Researcher: The surface our binder covers has arginine-rich stretches, exposed aromatic rings and a long C-terminal segment. It belongs to a UspA domain-containing protein from Streptomyces, and we start from a 65-residue minibinder with two helices.

Target: MHDHGGTARPHPGDGPVGGTGRIVVGVHGTLAGFAALGAAAREARATGRPLVAVHAWEPPEGEAAYMLRPDRAWIEHWHGEARARLARAFDDVFGGDPAGVVAVERRIVRDRPWRALCEAAARGEDRLVIGTRGGRRRGSTTRRVLAHAVCPVLTVPVPRLPRRYRGSIRRATVEDFLPGGAATA

Starting binder: MTEKEELEELHRKLYNLIKEGYKKFGVENMPEEIQRNIDVFIDLFLMLIDQLAEIEGGEYHFNYQ

The predicted pose of the binder on its target:
């Protein structure tokens, strides 16, 4: 059971509490997610709060389809890819861990992004940072986070797939995976 | 073709392409350069999921068959 409720006080094994909440950020393993990570680190530094970076992942076909034909090697591969993506995000944004942040925790969670984030940012004094598009229409992760979050949510604009890539995607074949194949990406 | 229909087409293409890549080159012992090239397409695939979920106003429905 992953629920922290049900007692008057936290278990002794809970992490350190600095008297304030944590900065929890959702990180996709893409360049689009780097803006959210950078913003979260700046907030953590400015407030003296710990940073918790959460990368949620699912098998690429979705959990329902995966569970019809489970494949241990396949799922273990995607778990490894999730680890690599979070590591790459930190390397690319900070060259490692962000300077001046008191504590950094990296979490890989096999779950839907909104659920992983809301479970990580479970205290009212926490602050949740997610990458999203602003405006009237909100994405699924943003809408569900706002409906379920118990703390303030900061949204950071992220880039969308450029239209110029659509033709490249349509033309792509497995030959593009060979050395020298994916030059435009 | 509508914007949604175009993004769905691209999404299915990327899913099938990535799956074909792992089928052709294997999941374990994949050469690092090939994995890096596949990762470019995985990044695009994840961006499309976010865009499609945004258009749907909810969770994107996975139907890859």
């Amino acid at each position: 059971m992953h629920d922290h409720g049900g007692t008057a006080r936290p278990h002794p094994g809970d992490g350190p509490v600095g008297g304030t909440g944590r900065i929890v950020v959702g990180v996709h393993g893409t360049l689009a997610g780097f803006a959210a990570l950078g913003a979260a680190a700046r907030e953590a530094r400015a407030t003296g709060r710990p940073l918790v970076a959460v990368h949620a992942w699912e098998p690429p076909e979705g959990e329902a389809a995966y569970m019809l034909r489970p494949d241990r090697a396949w799922i273990e591969h995607w778990h490894g890819e999730a680890r690599a993506r979070l590591a790459r995000a930190f390397d690319d944004v900070f060259g490692g861990d962000p300077a001046g942040v008191v504590a950094v925790e990296r979490r890989i969670v096999r779950d839907r992004p909104w659920r992983a984030l809301c479970e990580a940012a479970a205290r009212g004094e926490d602050r949740l940072v997610i990458g999203t598009r602003g405006g009237r229409r909100r994405g699924s992760t943003t809408r569900r986070v706002l409906a379920h979050a118990v703390c303030p949510v900061l949204t950071v604009p992220v880039p969308r797939l450029p239209r110029r890539y659509r033709g490249s995607i349509r033309r792509a074949t497995v030959e593009d995976f060979l050395p020298g194949g994916a030059a435009t990406a | 073709m509508t914007e949604k229909e175009e993004l769905e087409e691209l999404h299915r293409k990327l899913y099938n392409l990535i799956k074909e890549g792992y089928k052709k080159f294997g999941v374990e012992n994949m050469p690092e350069e090939i994995q890096r090239n596949i990762d470019v397409f995985i990044d695009l695939f994840l961006m499309l999921i976010d865009q499609l979920a945004e258009i749907e106003g909810g969770e994107y429905h996975f139907n890859y068959q």

Modeller: Every structure and outcome here is a computed prediction, with no assay behind it. The binder's first helix runs along target Arg166, Ile169 and Arg170 and reaches toward Trp74. Its second touches target Phe177, Arg85 and Leu161.

Researcher: The first round puts aspartate in place of binder Leu7 and threonine in place of Asp50. Which way does predicted affinity move?

Modeller: Sharply down, with no reliable placement of the binder. Leu7 only grazes target Arg166, and Asp50 only grazes target His28, so contacts explain little. Aspartate favors helices much less than leucine does, which may matter.

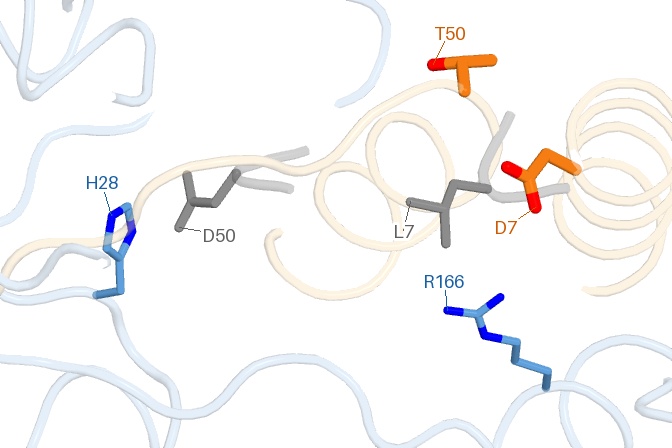
Aspartate at 7 and threonine at 50, overlaid on the earlier pose near target His28 and Arg166, with old side chains gray, new ones orange and target residues blue. Throughout, dashed lines are the polar contacts of just the one model drawn; the text follows the consensus of the predictions, so the two can differ.

Researcher: With phenylalanine in place of both Leu44 and Leu46, does the binder hold on more tightly?

Modeller: Yes, by the prediction, and this becomes the current lead. Phe44 keeps leucine's contacts with target Tyr165 and Ile169 and also reaches Leu161, while Phe46 still rests on target Thr30. The larger ring at 44 plausibly fills that hydrophobic patch better, though either replacement could be responsible.

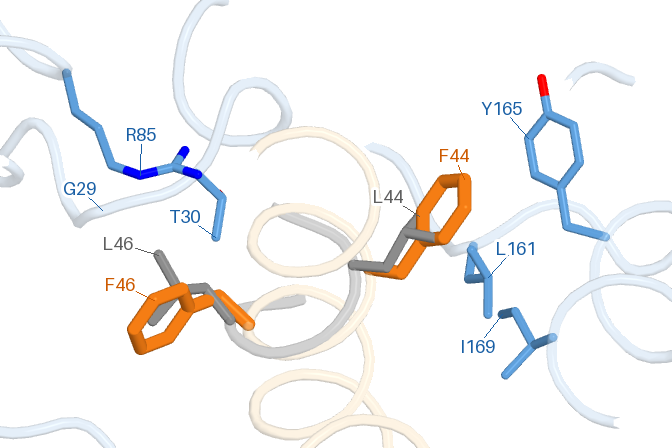
Phenylalanines at 44 and 46 with target Thr30, Leu161, Tyr165 and Ile169.

Researcher: Is phenylalanine in place of Tyr15 an improvement or a regression?

Modeller: Neither; it is predicted to be on par, so tyrosine stays. The ring still lies against target Glu61 and also touches Pro60. The hydroxyl appears to contribute little.

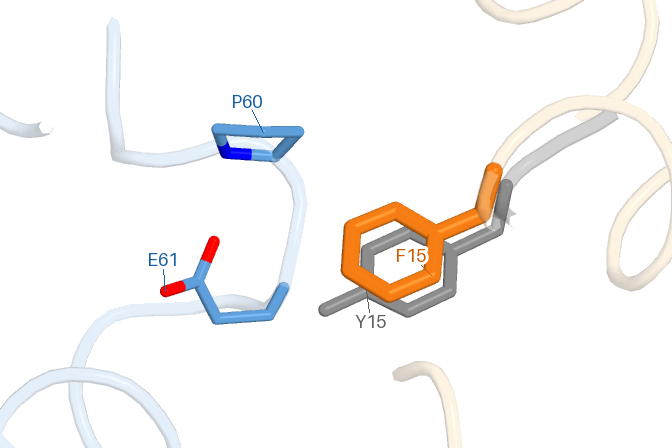
Phenylalanine at 15 beside target Pro60 and Glu61.

Researcher: Take phenylalanine in place of Tyr15 again, with aspartate in place of Glu59. How does affinity shift?

Modeller: It is likely unchanged, and neither is kept. Phe15 sits as before. Where Glu59 leans on target Ser140, aspartate hydrogen-bonds to it and forms a salt bridge with target Arg144. Such bonds on a loop may barely repay the cost of displacing water.

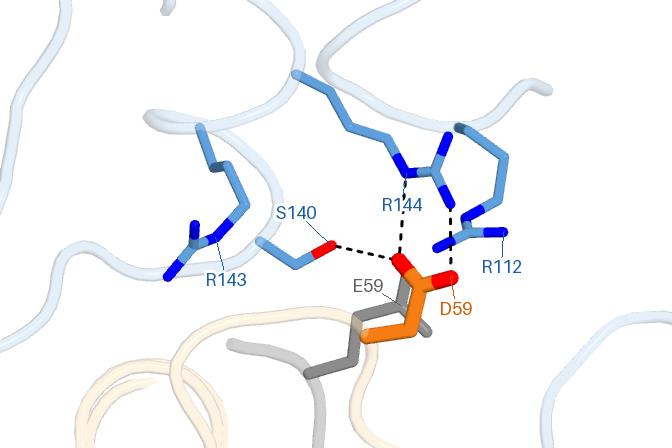
Aspartate at 59 among target Arg112, Ser140, Arg143 and Arg144.

Researcher: Does glutamate in place of Ile34, with leucine in place of Gly57, tighten the grip?

Modeller: No, the predicted grip is far looser, and no dependable pose emerges. Ile34 nestles against target Phe177, Leu178 and Pro179, a greasy spot ill suited to a charge. Gly57 hardly meets target Arg138, but its loop may need glycine's flexibility.

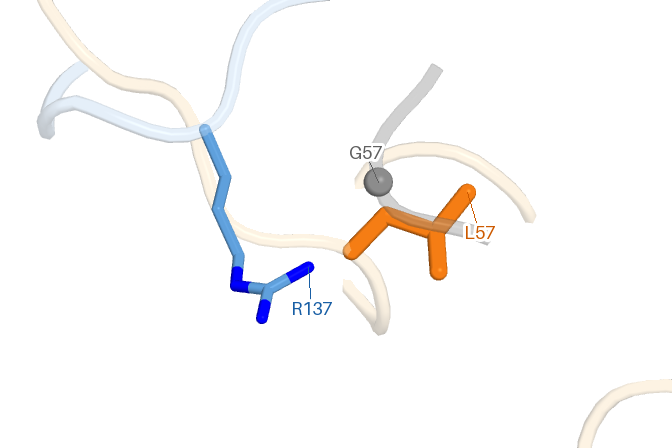
Leucine at 57, overlaid on the earlier pose near target Arg137.

Researcher: Do glutamine in place of Asn37 and leucine in place of Gln51 improve on the current lead?

Modeller: They are a large predicted regression, leaving the binder's position uncertain. Asn37 hydrogen-bonds to the target backbone at Phe177 and Leu178, and Gln51 does so at Leu161. Glutamine may be too long for the first job, and leucine's side chain cannot do the second.

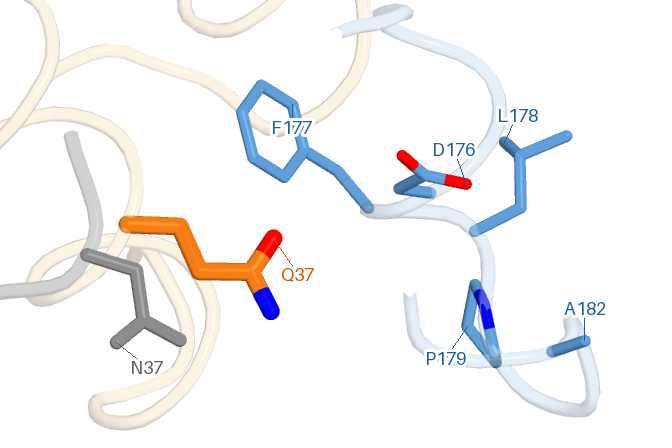
Glutamine at 37 near target Phe177, Leu178 and Ala182.

Researcher: Where do phenylalanine in place of Asn37 and alanine in place of Glu59 take affinity?

Modeller: Downward, in the prediction. Phe37 lies against target Asp176 and Phe177 but gives up the backbone hydrogen bonds, and Ala59 scarcely reaches target Ser140. Binder Leu17 also loses target Val174 and Phe177. The ring may unsettle this segment, though alanine could share the blame.

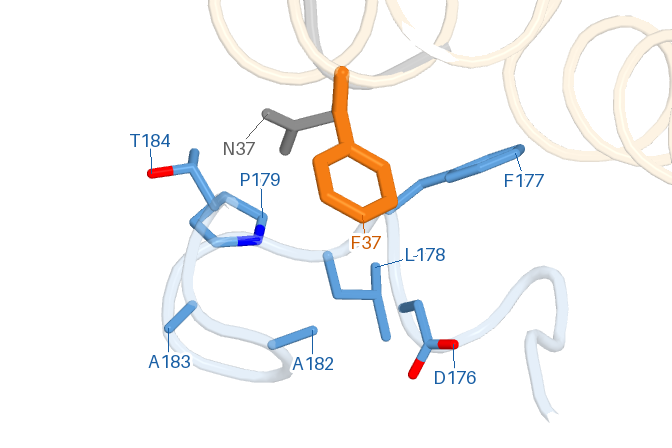
Phenylalanine at 37 beside target Asp176, Phe177 and Leu178.

Researcher: Now leucine in place of Ile38, phenylalanine in place of Leu48 and glutamate in place of Gln51. Is the hold tighter?

Modeller: The prediction says yes, and all three enter the current lead. Leu38 stays on target Phe177, while Phe48 extends from target Leu161 to Ile169. Glu51 keeps the backbone bond to target Leu161 and adds salt bridges with Arg133 and Arg160. Fuller packing and matched charges could both help.

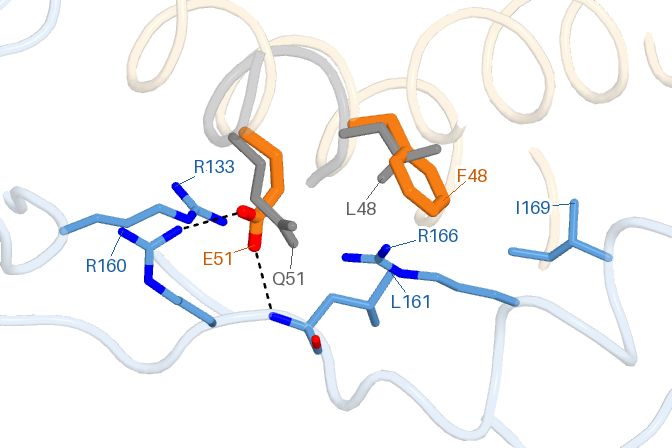
Phenylalanine at 48 and glutamate at 51 with target Arg133, Arg160, Leu161 and Ile169.

Researcher: How do methionine in place of Phe25, aspartate in place of Glu28 and alanine in place of Asn37 compare?

Modeller: As a large predicted regression. Met25 keeps target Leu178 and finds Pro179 but loses Phe177. Ala37 forfeits the backbone bonds and only brushes that same ring, and Asp28 lets go of target Ala73. Weakening two holds on target Phe177 is the likeliest cost.

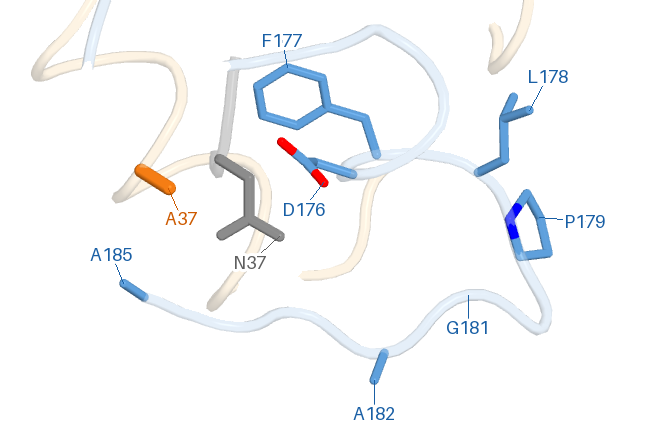
Alanine at 37 near target Phe177, Leu178 and Ala182.

Researcher: Which way does affinity go with glutamine in place of Tyr15, aspartate in place of Phe48 and proline in place of Glu54?

Modeller: Predicted affinity falls steeply, and the binder shifts on the target. Gln15 bonds to the backbone of target Pro60, but Asp48 abandons target Leu161 and Ile169, and Pro54 leaves Arg133. A charge facing hydrophobic residues and a proline within a helix are both plausible causes.

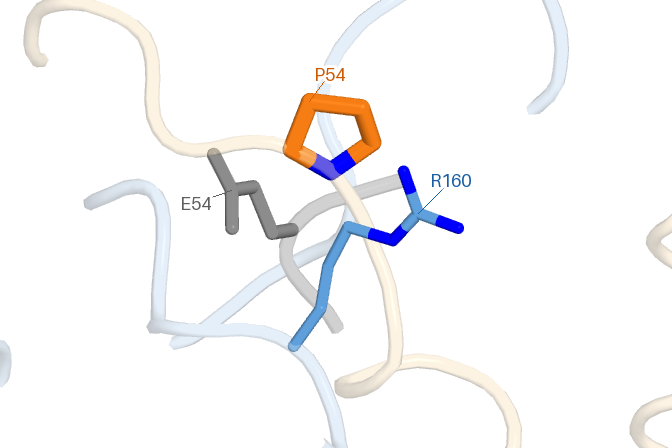
Proline at 54 near target Arg160, with the old binder overlaid on the new pose.

Researcher: Is the grip firmer with aspartate in place of Glu20, glutamate in place of Ile34 and histidine in place of Asp39?

Modeller: No, it is modelled as much weaker. Asp20, like the glutamate, skims target Val174. His39 trades an awkward closeness to target Glu81 for a hydrogen bond with Arg88, but Glu34 loses target Phe177, as does binder Leu17. Glutamate at 34 has now featured in two heavy losses, which casts suspicion on it without isolating it.

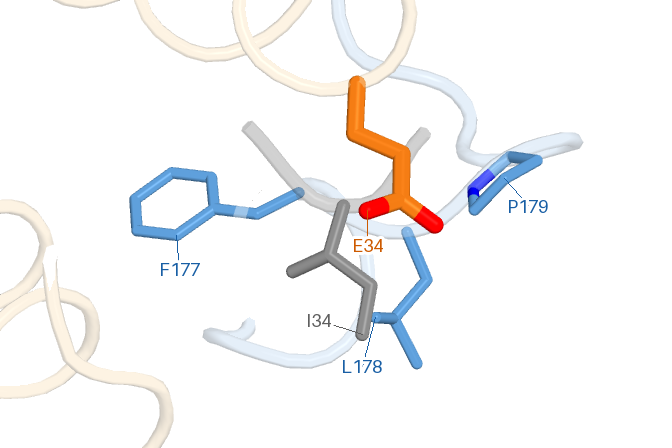
Glutamate at 34 with target Phe177, Leu178 and Pro179.

Researcher: Are tyrosine in place of Glu3, alanine in place of Leu10 and tyrosine in place of Glu59 a step forward or back?

Modeller: A long step back in the prediction, with no trustworthy pose. In the current lead, Glu3 pairs with target Arg163 and Arg166, Glu59 pairs with Arg112 and Arg144, and Leu10 rests on Arg166, Ile169 and Arg170. Removing both charges while shrinking the leucine probably strips away too much.

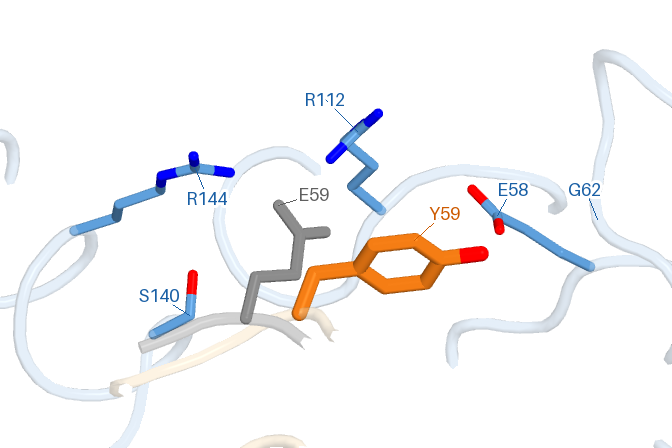
Tyrosine at 59, overlaid on the earlier pose near target Arg112, Ser140 and Arg144.

Researcher: What happens to affinity with methionine in place of Leu10 and glutamine in place of Phe25?

Modeller: It is expected to plunge, and again the binder cannot be placed with confidence. Methionine is hydrophobic but floppier than the leucine lying on target Ile169. Glutamine is a polar substitute for the ring covering target Phe177 and Leu178. Either end of the first helix could be losing its footing.

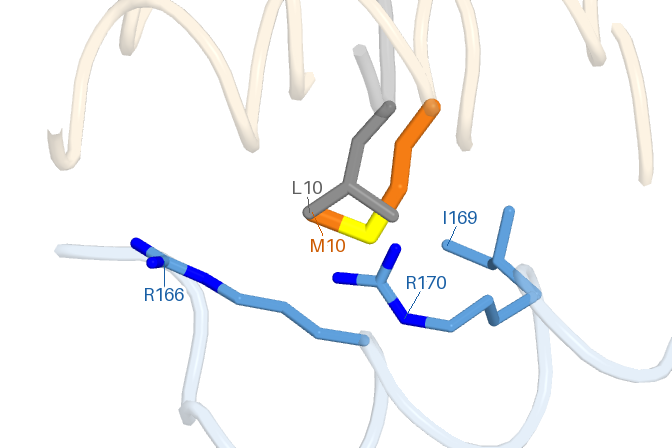
Methionine at 10 with target Arg166, Ile169 and Arg170.

Researcher: Do phenylalanine in place of Leu17 and tyrosine in place of Leu38 give a tighter hold?

Modeller: No, the predicted hold loosens. Both stay on target Phe177, with Phe17 adding Val174 and Tyr38 hydrogen-bonding to His77. However, binder Tyr22 loses its own bond to target His77, and binder Phe25 comes off Phe177. The bigger rings seem to displace their neighbors.

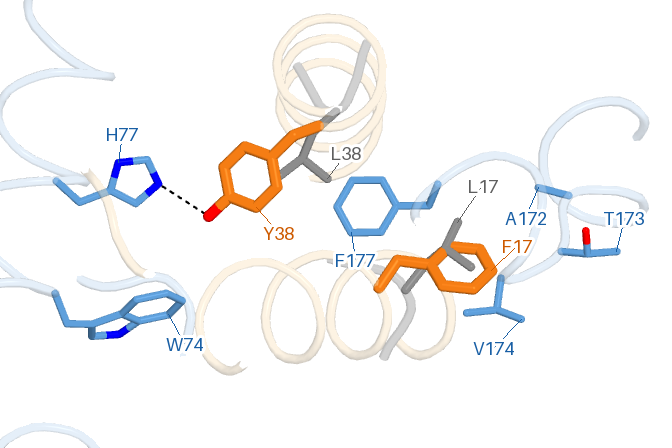
Phenylalanine at 17 and tyrosine at 38 with target His77, Val174 and Phe177.

Researcher: Are tyrosine in place of Phe41 and glutamate in place of His61 an improvement or a regression?

Modeller: A predicted improvement, so both join the current lead. Tyr41 covers target Ala172 and Phe177 just as phenylalanine does, and neither residue at 61 makes lasting contact. Elsewhere, binder Ile55 gains a backbone bond to target Arg137, while binder Asp43 loses its salt bridge to Arg88. The contacts offer no clear explanation, though extra negative charge may suit this arginine-rich surface.

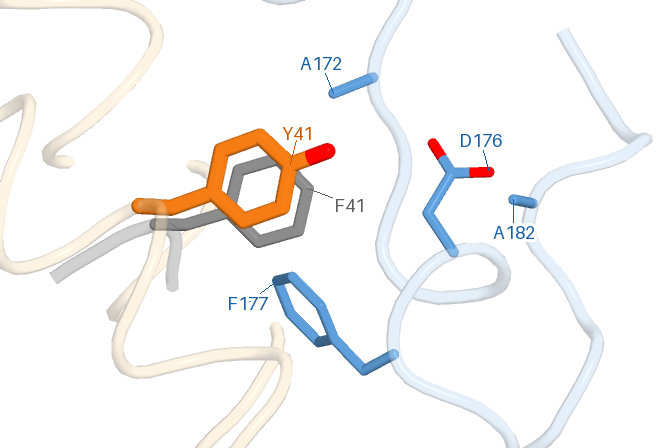
Tyrosine at 41 beside target Ala172, Asp176 and Phe177.

Researcher: In which direction does asparagine in place of Glu28 shift affinity?

Modeller: Upward, by the prediction, and it is carried forward. Glu28 rests on target Ala73 whereas asparagine hardly touches it, so contacts don't account for the gain. Asparagine often suits turns and may favor the loop between the binder's helices.

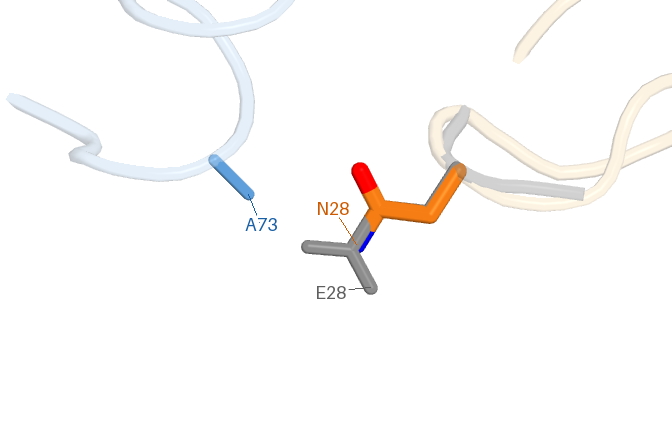
Asparagine at 28 near target Ala73.

Researcher: With serine in place of Gly21, histidine in place of Asn37 and proline in place of Glu51, does it cling more tightly?

Modeller: No, its modelled grip slackens. Ser21, like glycine, only skirts target Val174 and Phe177. His37 still touches target Phe177 and Pro51 still touches Arg133, but their bonds to the target backbone, at Phe177 and Leu161 respectively, are gone. Those losses probably matter, and proline may also bend the helix.

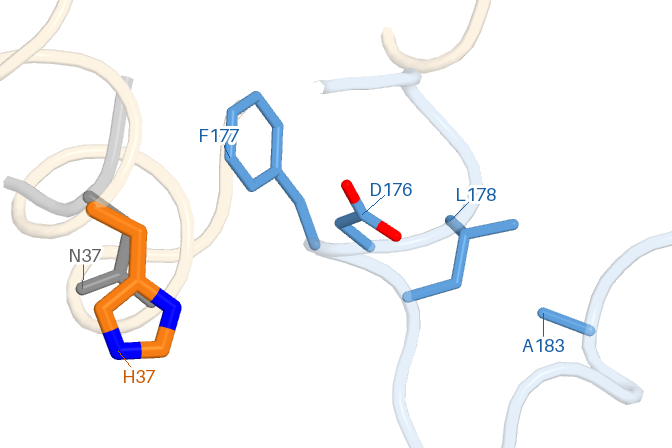
Histidine at 37 with target Asp176, Phe177, Leu178 and Ala183.

Researcher: Do arginine in place of Glu3 and glycine in place of Asp39 help or hurt?

Modeller: They bring a large predicted regression, and neither new residue keeps steady contact. Glu3's salt bridges with target Arg163 and Arg166 vanish, and arginine would be expected to repel those partners. Glycine escapes the like charge of target Glu81, but sacrifices a salt bridge to Arg85 and may weaken the helix.

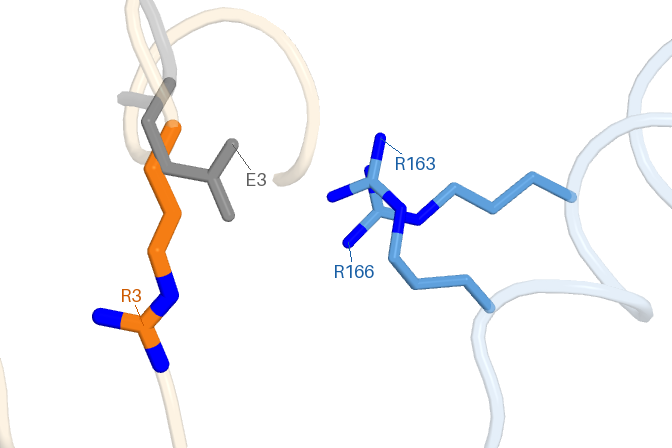
Arginine at 3 near target Arg163 and Arg166.

Researcher: Which design comes out best overall?

Modeller: The one completed by asparagine at 28. It also carries Leu38, Tyr41, Phe44, Phe46, Phe48, Glu51 and Glu61, and is predicted to bind far better than the start, with a confidently modelled interface.

Final binder: MTEKEELEELHRKLYNLIKEGYKKFGVNNMPEEIQRNLDVYIDFFFMFIDELAEIEGGEYEFNYQ

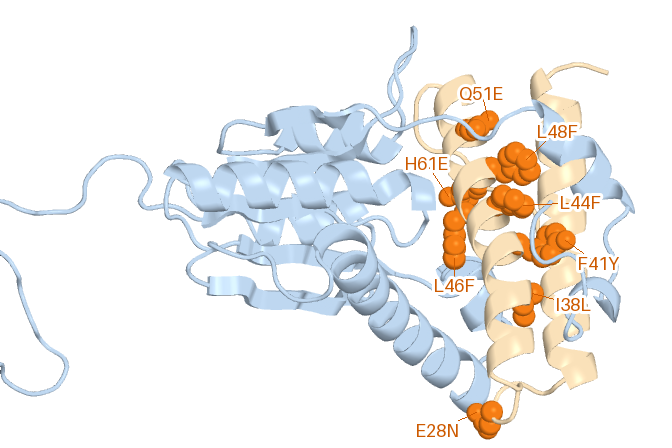
The final complex, with the target pale blue, the binder pale orange and side chains that differ from the start as orange spheres.

Researcher: So what does this target want from a binder?

Modeller: The predictions favor two hydrophobic patches, though most rounds change several residues, so individual roles are inferred. Around target Phe177 they favor binder Leu17, Phe25, Ile34, Leu38 and Tyr41. Across target Leu161, Tyr165 and Ile169 they favor phenylalanines at binder 44 and 48, with Leu10 alongside and Phe46 facing target Pro60 and Trp78.

They also favor asparagine at binder 37 and glutamate at 51, both bonding to the target backbone, and asparagine in the loop at 28. Acidic residues at binder 3, 6, 9, 39, 43 and 54 meet the target's arginines. Position 15 accepts tyrosine or phenylalanine, and 59 either acid.

The changes to avoid, on these predictions, are charged or strongly polar residues at binder 25, 34 and 48, added bulk at 17 and 38 together, any loss of Asn37, a positive charge at 3, and proline or glycine substitutions in the second helix.